Nanobody mutations at the surface of a Nonomuraea solani GTP pyrophosphokinase

The starting design was a 119-residue nanobody (VHH) set against a largely helical surface of GTP pyrophosphokinase from Nonomuraea solani, possibly a single domain of the enzyme. Nothing was measured experimentally: all structures and binding effects were computational predictions.

Target sequence: MVHPIFISWKNWPRARAELATMLDDDSLTLVETAFDLAETWQAGQRRPGGEPNTEHLLEVLEILTRGAGERDGEVLAAAAAHDVIEDSACTLDVLERALGPGPGRLVALLTDPEPRPGESPADTRLRYLRGISTGPGEAIRIKLADRYSNVQRLHLHPDPAWRRRYYAETCEHIVPLAAAHPWFARCFDSWRRHYSSSLEA

Starting nanobody: QVQLQESGGGLVQAGGSLRLSCAASGIIFSRPIVAWYRQTPGKQRERIAIINRRGSISYVDSVKGRFTISRDDAKNTMYLQMNSLIPEDTAVYYCNLIMLVNGRFQSFWGRGTQVTVSS

Predicted starting complex, target first:
């Protein structure tokens, strides 16, 4: 069975037109505000395959809305802006001024924490994933969509060793998060069936 | 340095109108997010109106239809037209500007202007 692929929204005008059929005007304005911050910060950044990094943000929004049925403007705004705090493009205070405290809290939960003294990068990552797993369902849904965007065409990543590691991490730490979310559970089940023969060696 | 100065506040009777202005001084290199906030004693500052960088506007329900946010980019001035004022609109009003400065989004605040609506 082929797992679903969400790559239809290649630019904001296309995404906005479809979102306008799903969201009220205030929610749409909020998501647009979030996307514009992220797009401005990420101008010129590319994914490993050479695509603009903003396509990832649009895939996450497409997965959440067309796939999972998400309609909460604050959740969608946090999803669009989930990367903007990490590298000083935007402080949490500025993000809260732009989007409000709800999206600000969600983005904060989705931001990699600072390493503790003596903590390895791998242990920092595990602590982050555990924090999401015990957090609010909204943050979990954003993380599931974020991960699905990155793995839905996993075979296209140029590094075979990276593909195996990322597949394994997804199966071990992300797929269990989908257990309470039937649509995501079905997506990741189909995805795992698609990739298991090539990546579970 | 970017500095924001509000004006147009004061005392007004219920049902009246005020127009607040917020003049920005300094160099603005990109179209900002413009917002108006208000704060009553004992409460957190509440954003009541916003224009995002693409020009889309949103209001909180308590002011929709009565307040209008706008900006004049040629004058680096932002406005809040406040009609049909009620005593519950009594607050200190702040303008807020978010803009890209040296590769980072930064937030700038005015000092605030008092609006008092008497019955």
């Amino acid at each position: 069975m082929v797992h679903p692929i969400f790559i239809s929204w290649k630019n904001w005008p296309r995404a906005r037109a479809e979102l306008a059929t799903m969201l009220d005007d205030d929610s749409l304005t909020l998501v647009e505000t979030a996307f514009d911050l992220a797009e401005t910060w990420q101008a010129g950044q590319r994914r490993p395959g050479g695509e603009p990094n903003t396509e990832h943000l649009l895939e996450v929004l497409e997965i959440l809305t067309r796939g999972a049925g998400e309609r909460d403007g604050e959740v969608l705004a946090a999803a669009a802006a989930h990367d903007v705090i990490e590298d000083s493009a935007c402080t949490l205070d500025v993000l809260e001024r732009a989007l409000g405290p709800g999206p600000g809290r969600l983005v904060a939960l989705l931001t990699d924490p600072e390493p503790r003294p003596g903590e390895s990068p791998a242990d920092t990552r595990l602590r982050y994933l555990r924090g999401i797993s015990t957090g609010p369902g909204e943050a979990i849904r954003i993380k599931l969509a974020d991960r699905y965007s990155n793995v839905q065409r996993l075979h296209l990543h140029p590094d075979p060793a990276w593909r195996r590691r990322y597949y394994a991490e997804t199966c071990e730490h992300i797929v269990p998060l989908a257990a309470a979310h039937p649509w995501f559970a079905r997506c990741f089940d189909s995805w795992r069936r698609h990739y298991s023969s090539s990546l579970e060696a | 340095q970017v500095q924001l100065q509000e004006s147009g506040g004061g005392l007004v009777q219920a049902g009246g109108s005020l127009r607040l202005s917020c003049a920005a001084s300094g160099i603005i290199f990109s179209r900002p997010i413009v917002a108006w906030y208000r704060q009553t004693p004992g409460k957190q500052r509440e954003r009541i109106a916003i224009i995002n960088r693409r020009g889309s506007i949103s209001y909180v329900d308590s002011v929709k239809g009565r307040f209008t946010i706008s900006r004049d980019d040629a004058k680096n001035t932002m406005y809040l037209q406040m009609n049909s004022l009620i005593p519950e609109d009594t607050a200190v009003y702040y303008c807020n500007l978010i803009m890209l400065v040296n590769g980072r989004f930064q937030s700038f605040w005015g000092r605030g202007t008092q609006v008092t609506v008497s019955s």

Residues were numbered sequentially along each chain, not by an antibody scheme. The nanobody's CDR2 lay along an acidic helical stretch, where Arg53 formed a salt bridge with target Asp36 and Arg54 with target Asp36 and Glu39. Its Asn52, Ser56 and Ser58 hydrogen-bonded to the target between Asp26 and Thr33. In CDR3, Ile98 rested on target Val94, Arg97 and Ala98, and Phe105 on target Leu37 and Thr40. Framework Tyr37 and Arg47 hydrogen-bonded to the target backbone around Arg97, while framework Lys64 and Asp61 lay near target Asp26. This design served as the first lead.

1. R104G and F105L altered CDR3, where Arg104 grazed target Ser88 and Ala89, and Phe105 lay on Leu37 and Thr40 with a backbone hydrogen bond to Ala89. Computed binding went down sharply, and no reliable pose emerged. Leucine may have covered the patch poorly, or glycine may have loosened the loop.

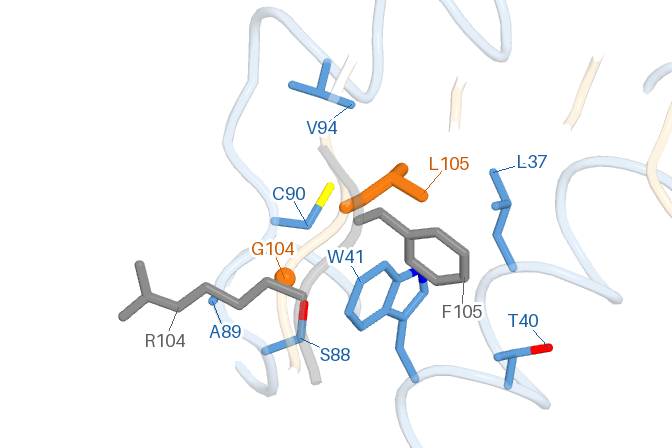
F105L and R104G near target Leu37, Thr40, Ser88 and Ala89, with old side chains gray, new ones orange and target residues blue. The close-ups each come from a single predicted structure, whose polar contacts are dashed; the text counts only contacts that most of the models share.

2. R54T and I57L were made in CDR2. Arg54 packed against target Trp12 and Glu32 besides bridging to Asp36 and Glu39; Ile57 only brushed Thr29. The design scored far below the current lead and could not be placed with confidence. Short, neutral threonine probably could not replace the salt bridges.

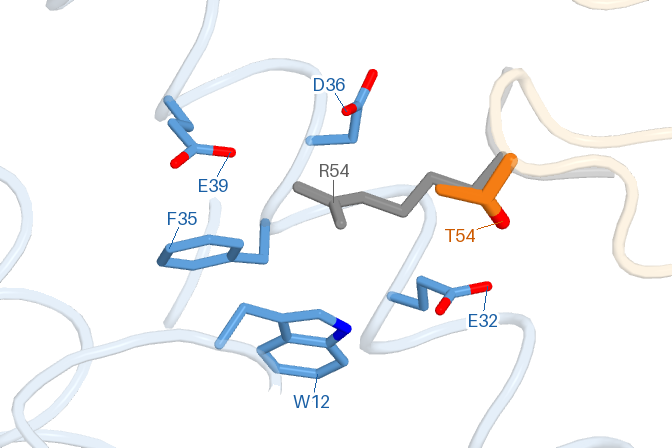
R54T, overlaid on the earlier pose, with target Trp12, Glu32, Asp36 and Glu39.

3. R54K exchanged the same salt-bridging arginine, and L100R replaced a CDR3 leucine in light contact with target Thr40. Predicted affinity fell steeply, with the pose left uncertain. Lysine retained the charge but lacked the flat guanidinium group suited to engaging two carboxylates, although Arg100 could also have been responsible.

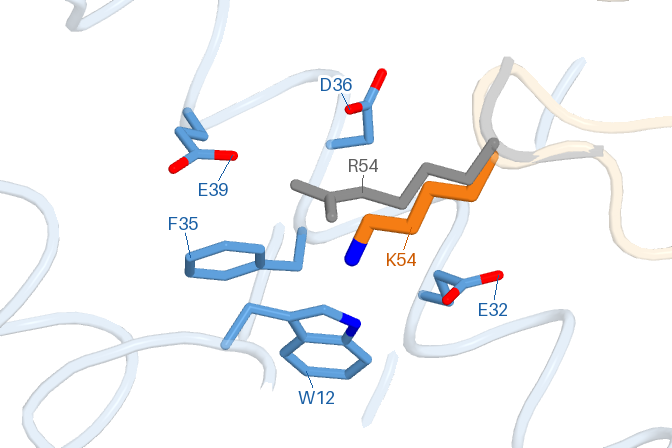
R54K, overlaid on the earlier pose, with target Glu32, Asp36 and Glu39.

4. R54Y was paired with S56E, at a CDR2 serine that rested on target Thr29 and hydrogen-bonded to Glu32. The calculation strongly disfavored the pair and gave no dependable complex. Removing a positive charge and adding a negative one presumably suited the acidic helix badly.

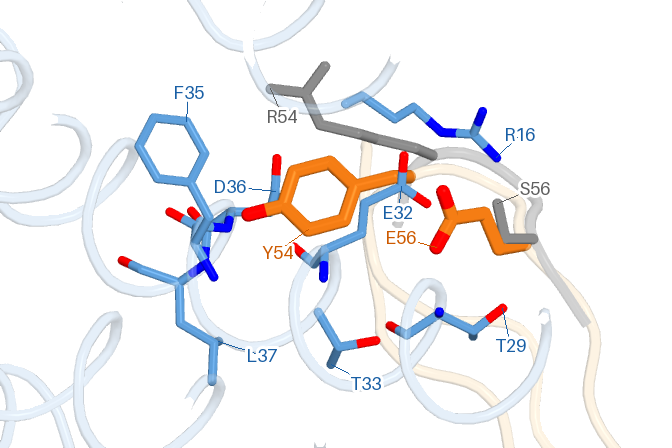
R54Y and S56E, overlaid on the earlier pose, with target Thr29, Glu32 and Asp36.

5. Y59G removed a CDR2 ring that skimmed target Asp26, and F105L replaced the ring over Leu37 and Thr40. These mutations were predicted to impair binding severely, and no convincing pose was found. The recurrence of F105L from design 1 suggested a need for bulk there, but glycine might also have destabilized CDR2.

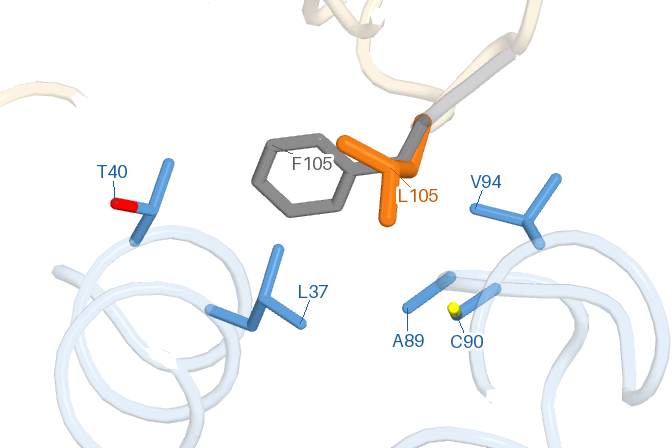
F105L, overlaid on the earlier pose, with target Leu37, Thr40 and Ala89.

6. S58R changed a CDR2 serine that hydrogen-bonded to target Asp26 and touched Thr29; I98D changed the CDR3 isoleucine on Val94, Arg97 and Ala98. The design scored well below the current lead, without a settled pose. Burying aspartate against a largely nonpolar patch was probably costly, and arginine may have crowded the serine's site.

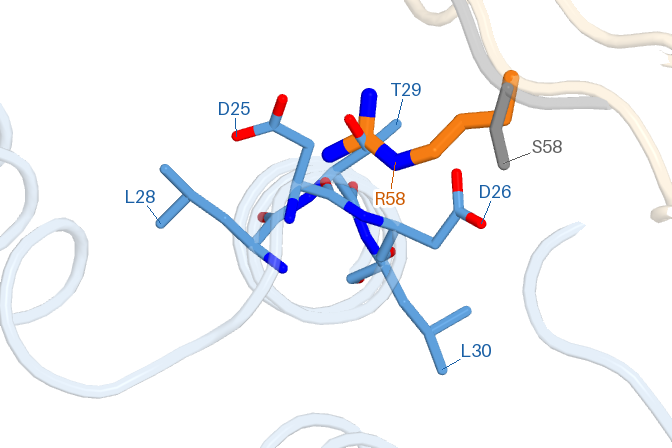
S58R, overlaid on the earlier pose, with target Asp26 and Thr29.

7. S56G removed the side chain contacting target Thr29 and Glu32, while Q106E changed a CDR3 glutamine that grazed Val94. Computed binding went up, and this design became the current lead. Gly56 kept only faint contact with Thr29 and Glu32, and Glu106 had no persistent partner, so the contacts did not explain the gain.

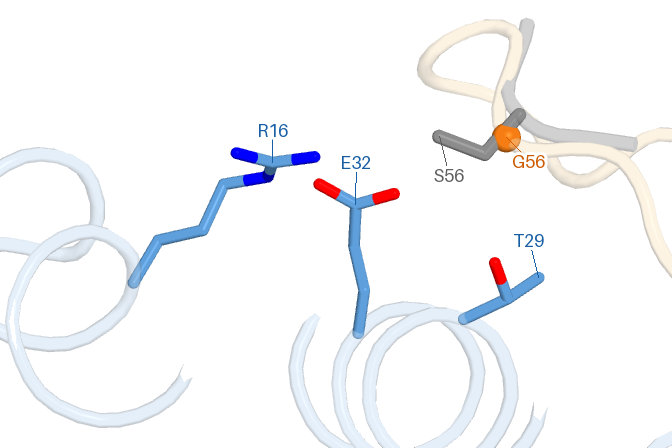
S56G with target Arg16, Thr29 and Glu32.

8. N52S shortened a CDR2 asparagine that hydrogen-bonded to target Glu32, Thr33 and the Thr29 backbone. G56N added a side chain where glycine skimmed Thr29 and Glu32. Predicted affinity fell heavily, and the nanobody had no well-defined placement. Serine was probably too short to maintain the network made by Asn52.

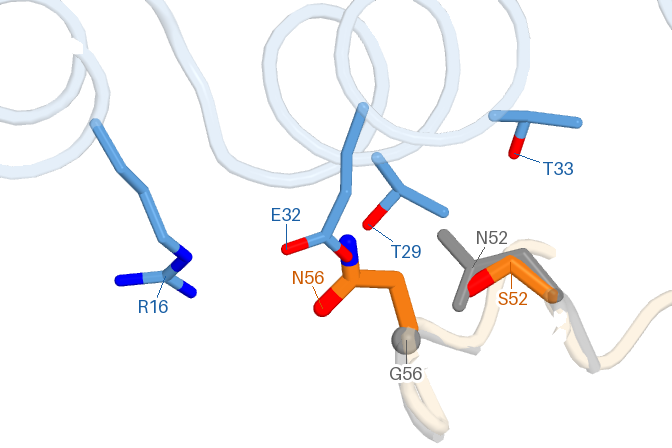
N52S and G56N, overlaid on the earlier pose, with target Thr29, Glu32 and Thr33.

9. G56S restored serine beside target Thr29 and Glu32, and I57T replaced the isoleucine that brushed Thr29. The design scored above the current lead and succeeded it, retaining Glu106. Ser56 regained its packing on Thr29 and hydrogen bond to Glu32, and the Thr57 backbone hydrogen-bonded to Thr29. Together these plausibly seated CDR2 more firmly.

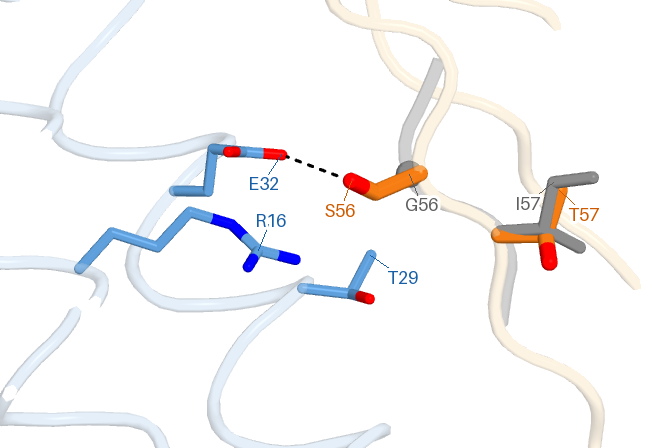
G56S and I57T with target Arg16, Thr29 and Glu32.

10. R54N replaced the arginine bridging target Asp36 and Glu39, and F105Y added a hydroxyl to the ring on Leu37 and Thr40. The combination was strongly disfavored by the calculation, which yielded no trustworthy pose. Loss of the salt bridges could have sufficed, leaving the effect of tyrosine unknown.

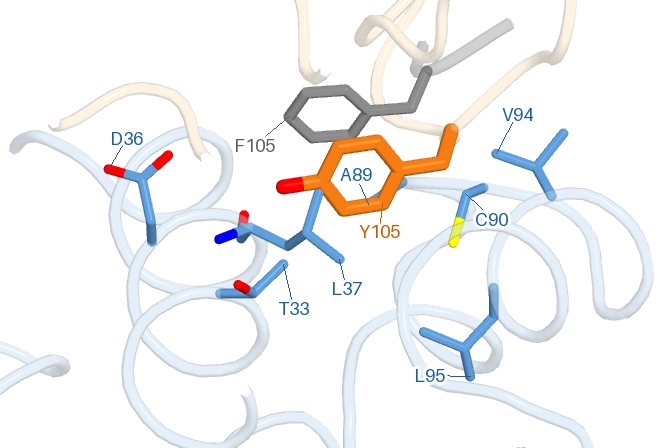
F105Y, overlaid on the earlier pose, with target Leu37, Ala89 and Cys90.

11. F29P and R31N changed two CDR1 residues with no sustained target contact. Computed binding was essentially unchanged, and the current lead was kept. Neither new residue engaged the target, consistent with this part of the loop lying outside the interface.

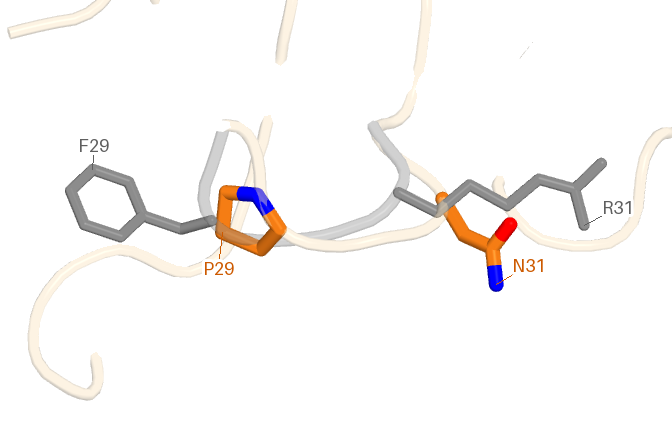
F29P and R31N, with no target residue near enough to be drawn.

12. S58K replaced the serine contacting target Asp26 and Thr29, and G103S changed a CDR3 glycine that lightly touched Trp41. Predicted affinity fell markedly. Lys58 lay against Asp26 without a salt bridge and lost both the hydrogen bond and the Thr29 contact; Ser103 only grazed Trp41 and Ser88. As in design 6, a long cation seemed a poor substitute for the small hydroxyl, although the loop may also have needed glycine.

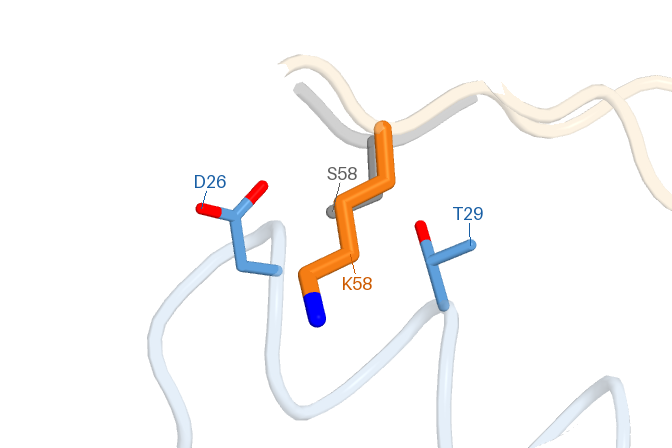
S58K with target Asp26 and Thr29.

13. S56N enlarged the serine contacting target Thr29 and Glu32, and T57L changed the residue whose backbone bonded to Thr29. The design scored far below the current lead. Both hydrogen bonds survived, and framework Tyr37 gained one to the backbone of target Arg97, but Asn56 no longer packed on Thr29. That small loss did not readily explain so large a drop.

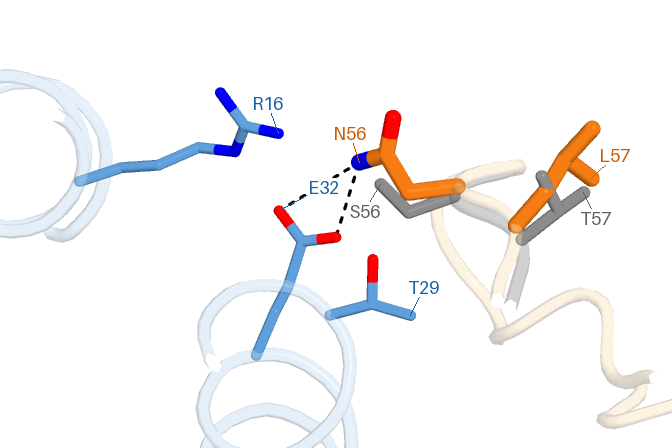
S56N and T57L with target Arg16, Thr29 and Glu32.

14. R54K and S56A altered the arginine paired with target Asp36 and Glu39 and the serine bonded to Glu32. They were predicted to impair binding greatly. Lys54 lay against Glu32 and Asp36 but lost both salt bridges and the Trp12 contact, while Ala56 retained only packing on Thr29. Because design 7 had tolerated loss of the serine hydroxyl, lysine was the likelier cause.

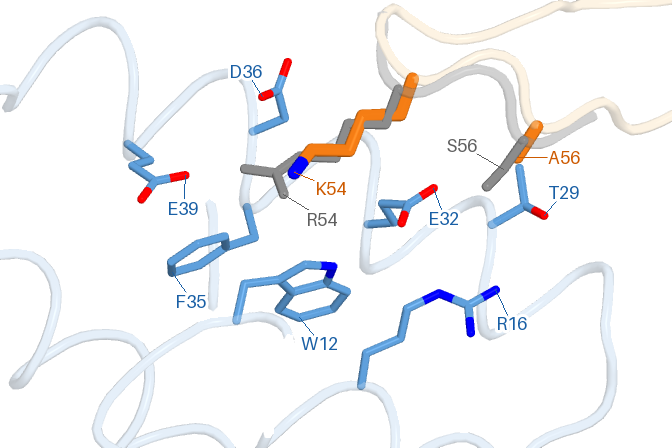
R54K and S56A with target Trp12, Thr29, Glu32, Asp36 and Glu39.

15. N52Q lengthened the asparagine bonded to target Glu32 and Thr33, and Y59I replaced the tyrosine at the edge of Asp26. Computed binding went down a long way, and the pose was indeterminate. An extra methylene may have displaced the amide from its partners, though Y59I could have contributed.

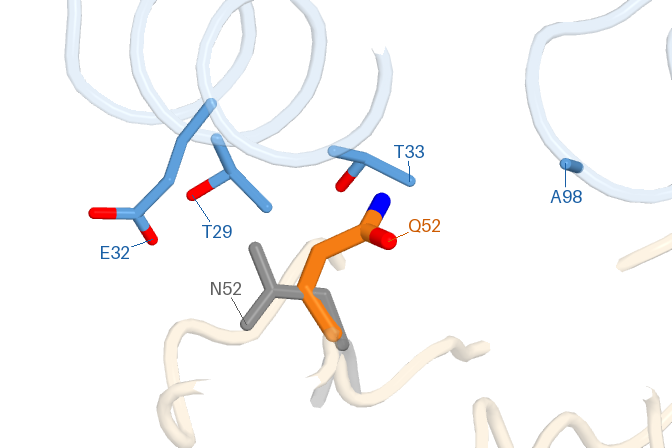
N52Q, overlaid on the earlier pose, with target Thr29, Glu32 and Thr33.

16. N52H put a ring in place of that asparagine, and S56G removed the serine contacts with target Thr29 and Glu32. The calculation heavily disfavored this design and could not position it reliably. Gly56 had been accommodated before, so histidine probably disrupted a site fitted closely to asparagine.

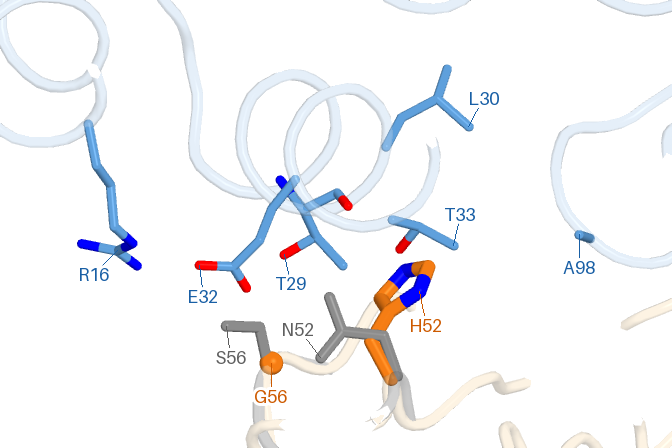
N52H and S56G, overlaid on the earlier pose, with target Thr29, Glu32 and Thr33.

17. I98Y changed the isoleucine on target Val94, Arg97 and Ala98, and L100I the leucine that brushed Thr40. Predicted affinity fell substantially, with no credible pose. Tyrosine may have been too bulky; taken with design 6, this suggested that the site preferred a compact aliphatic side chain.

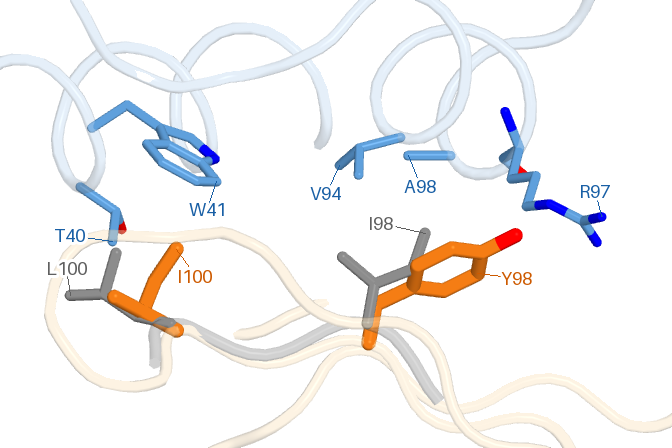
I98Y and L100I with target Thr40, Val94, Arg97 and Ala98.

18. F105W enlarged the ring on target Leu37 and Thr40, and S107D changed a CDR3 serine that skimmed Val94 and Arg97. The pair was predicted to improve binding and became the current lead. Trp105 kept the earlier contacts, extended its packing to Ala89 and Cys90, and hydrogen-bonded to the Leu37 backbone. Asp107 packed on Val94 and Arg97 and formed a salt bridge with the latter. Both the larger ring, with its NH donor, and the complementary charge plausibly helped, but their effects were not separated.

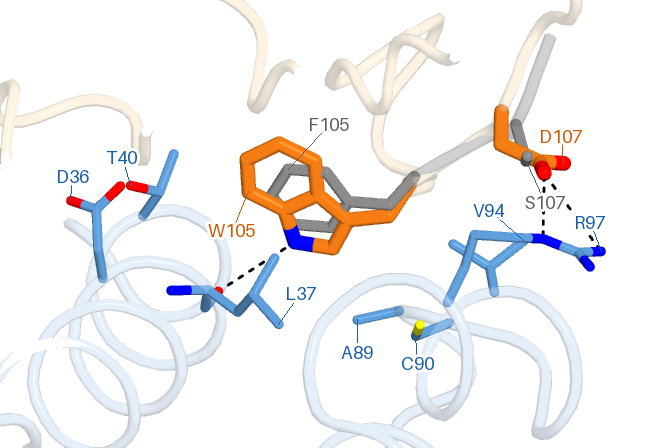
F105W and S107D with target Leu37, Thr40, Ala89, Cys90, Val94 and Arg97.

Design 18 was the best overall, carrying I57T, F105W, Q106E and S107D. It scored far above the starting design in predicted binding, with a confidently modelled interface.

Final nanobody: QVQLQESGGGLVQAGGSLRLSCAASGIIFSRPIVAWYRQTPGKQRERIAIINRRGSTSYVDSVKGRFTISRDDAKNTMYLQMNSLIPEDTAVYYCNLIMLVNGRWEDFWGRGTQVTVSS

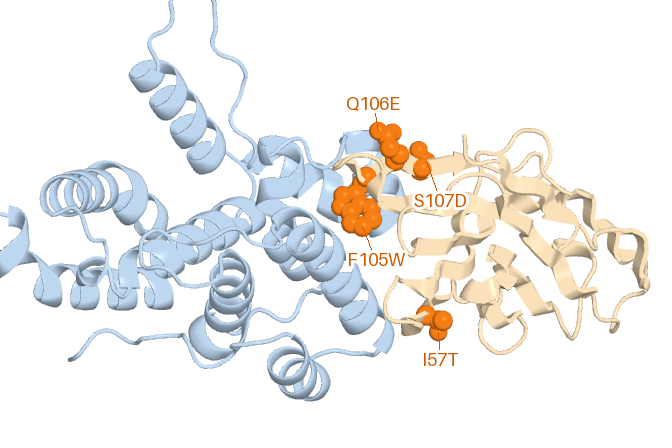
The final complex, with the target pale blue, the nanobody pale orange and side chains differing from the start shown as orange spheres.

Against the target's acidic helix, the predictions favored a CDR2 with Arg54 bridging Asp36 and Glu39, supported by Arg53, which was never varied. They also favored Asn52 at target Glu32 and Thr33, and small hydroxyl-bearing residues at binder positions 56 to 58, along target Asp26 and Thr29. In CDR3 they favored compact, nonpolar Ile98 on target Val94 and Ala98, a large aromatic Trp105 between target Leu37 and Cys90, and acidic Asp107 opposite target Arg97.

The calculations disfavored every design that replaced binder Arg54, even with lysine, or Asn52 or Ile98. They likewise argued against long cations at position 58, side chains larger than serine at 56, and leucine at 57 or 105. Because mutations always came in pairs, these preferences remained inferences, best supported where several substitutions at one position agreed.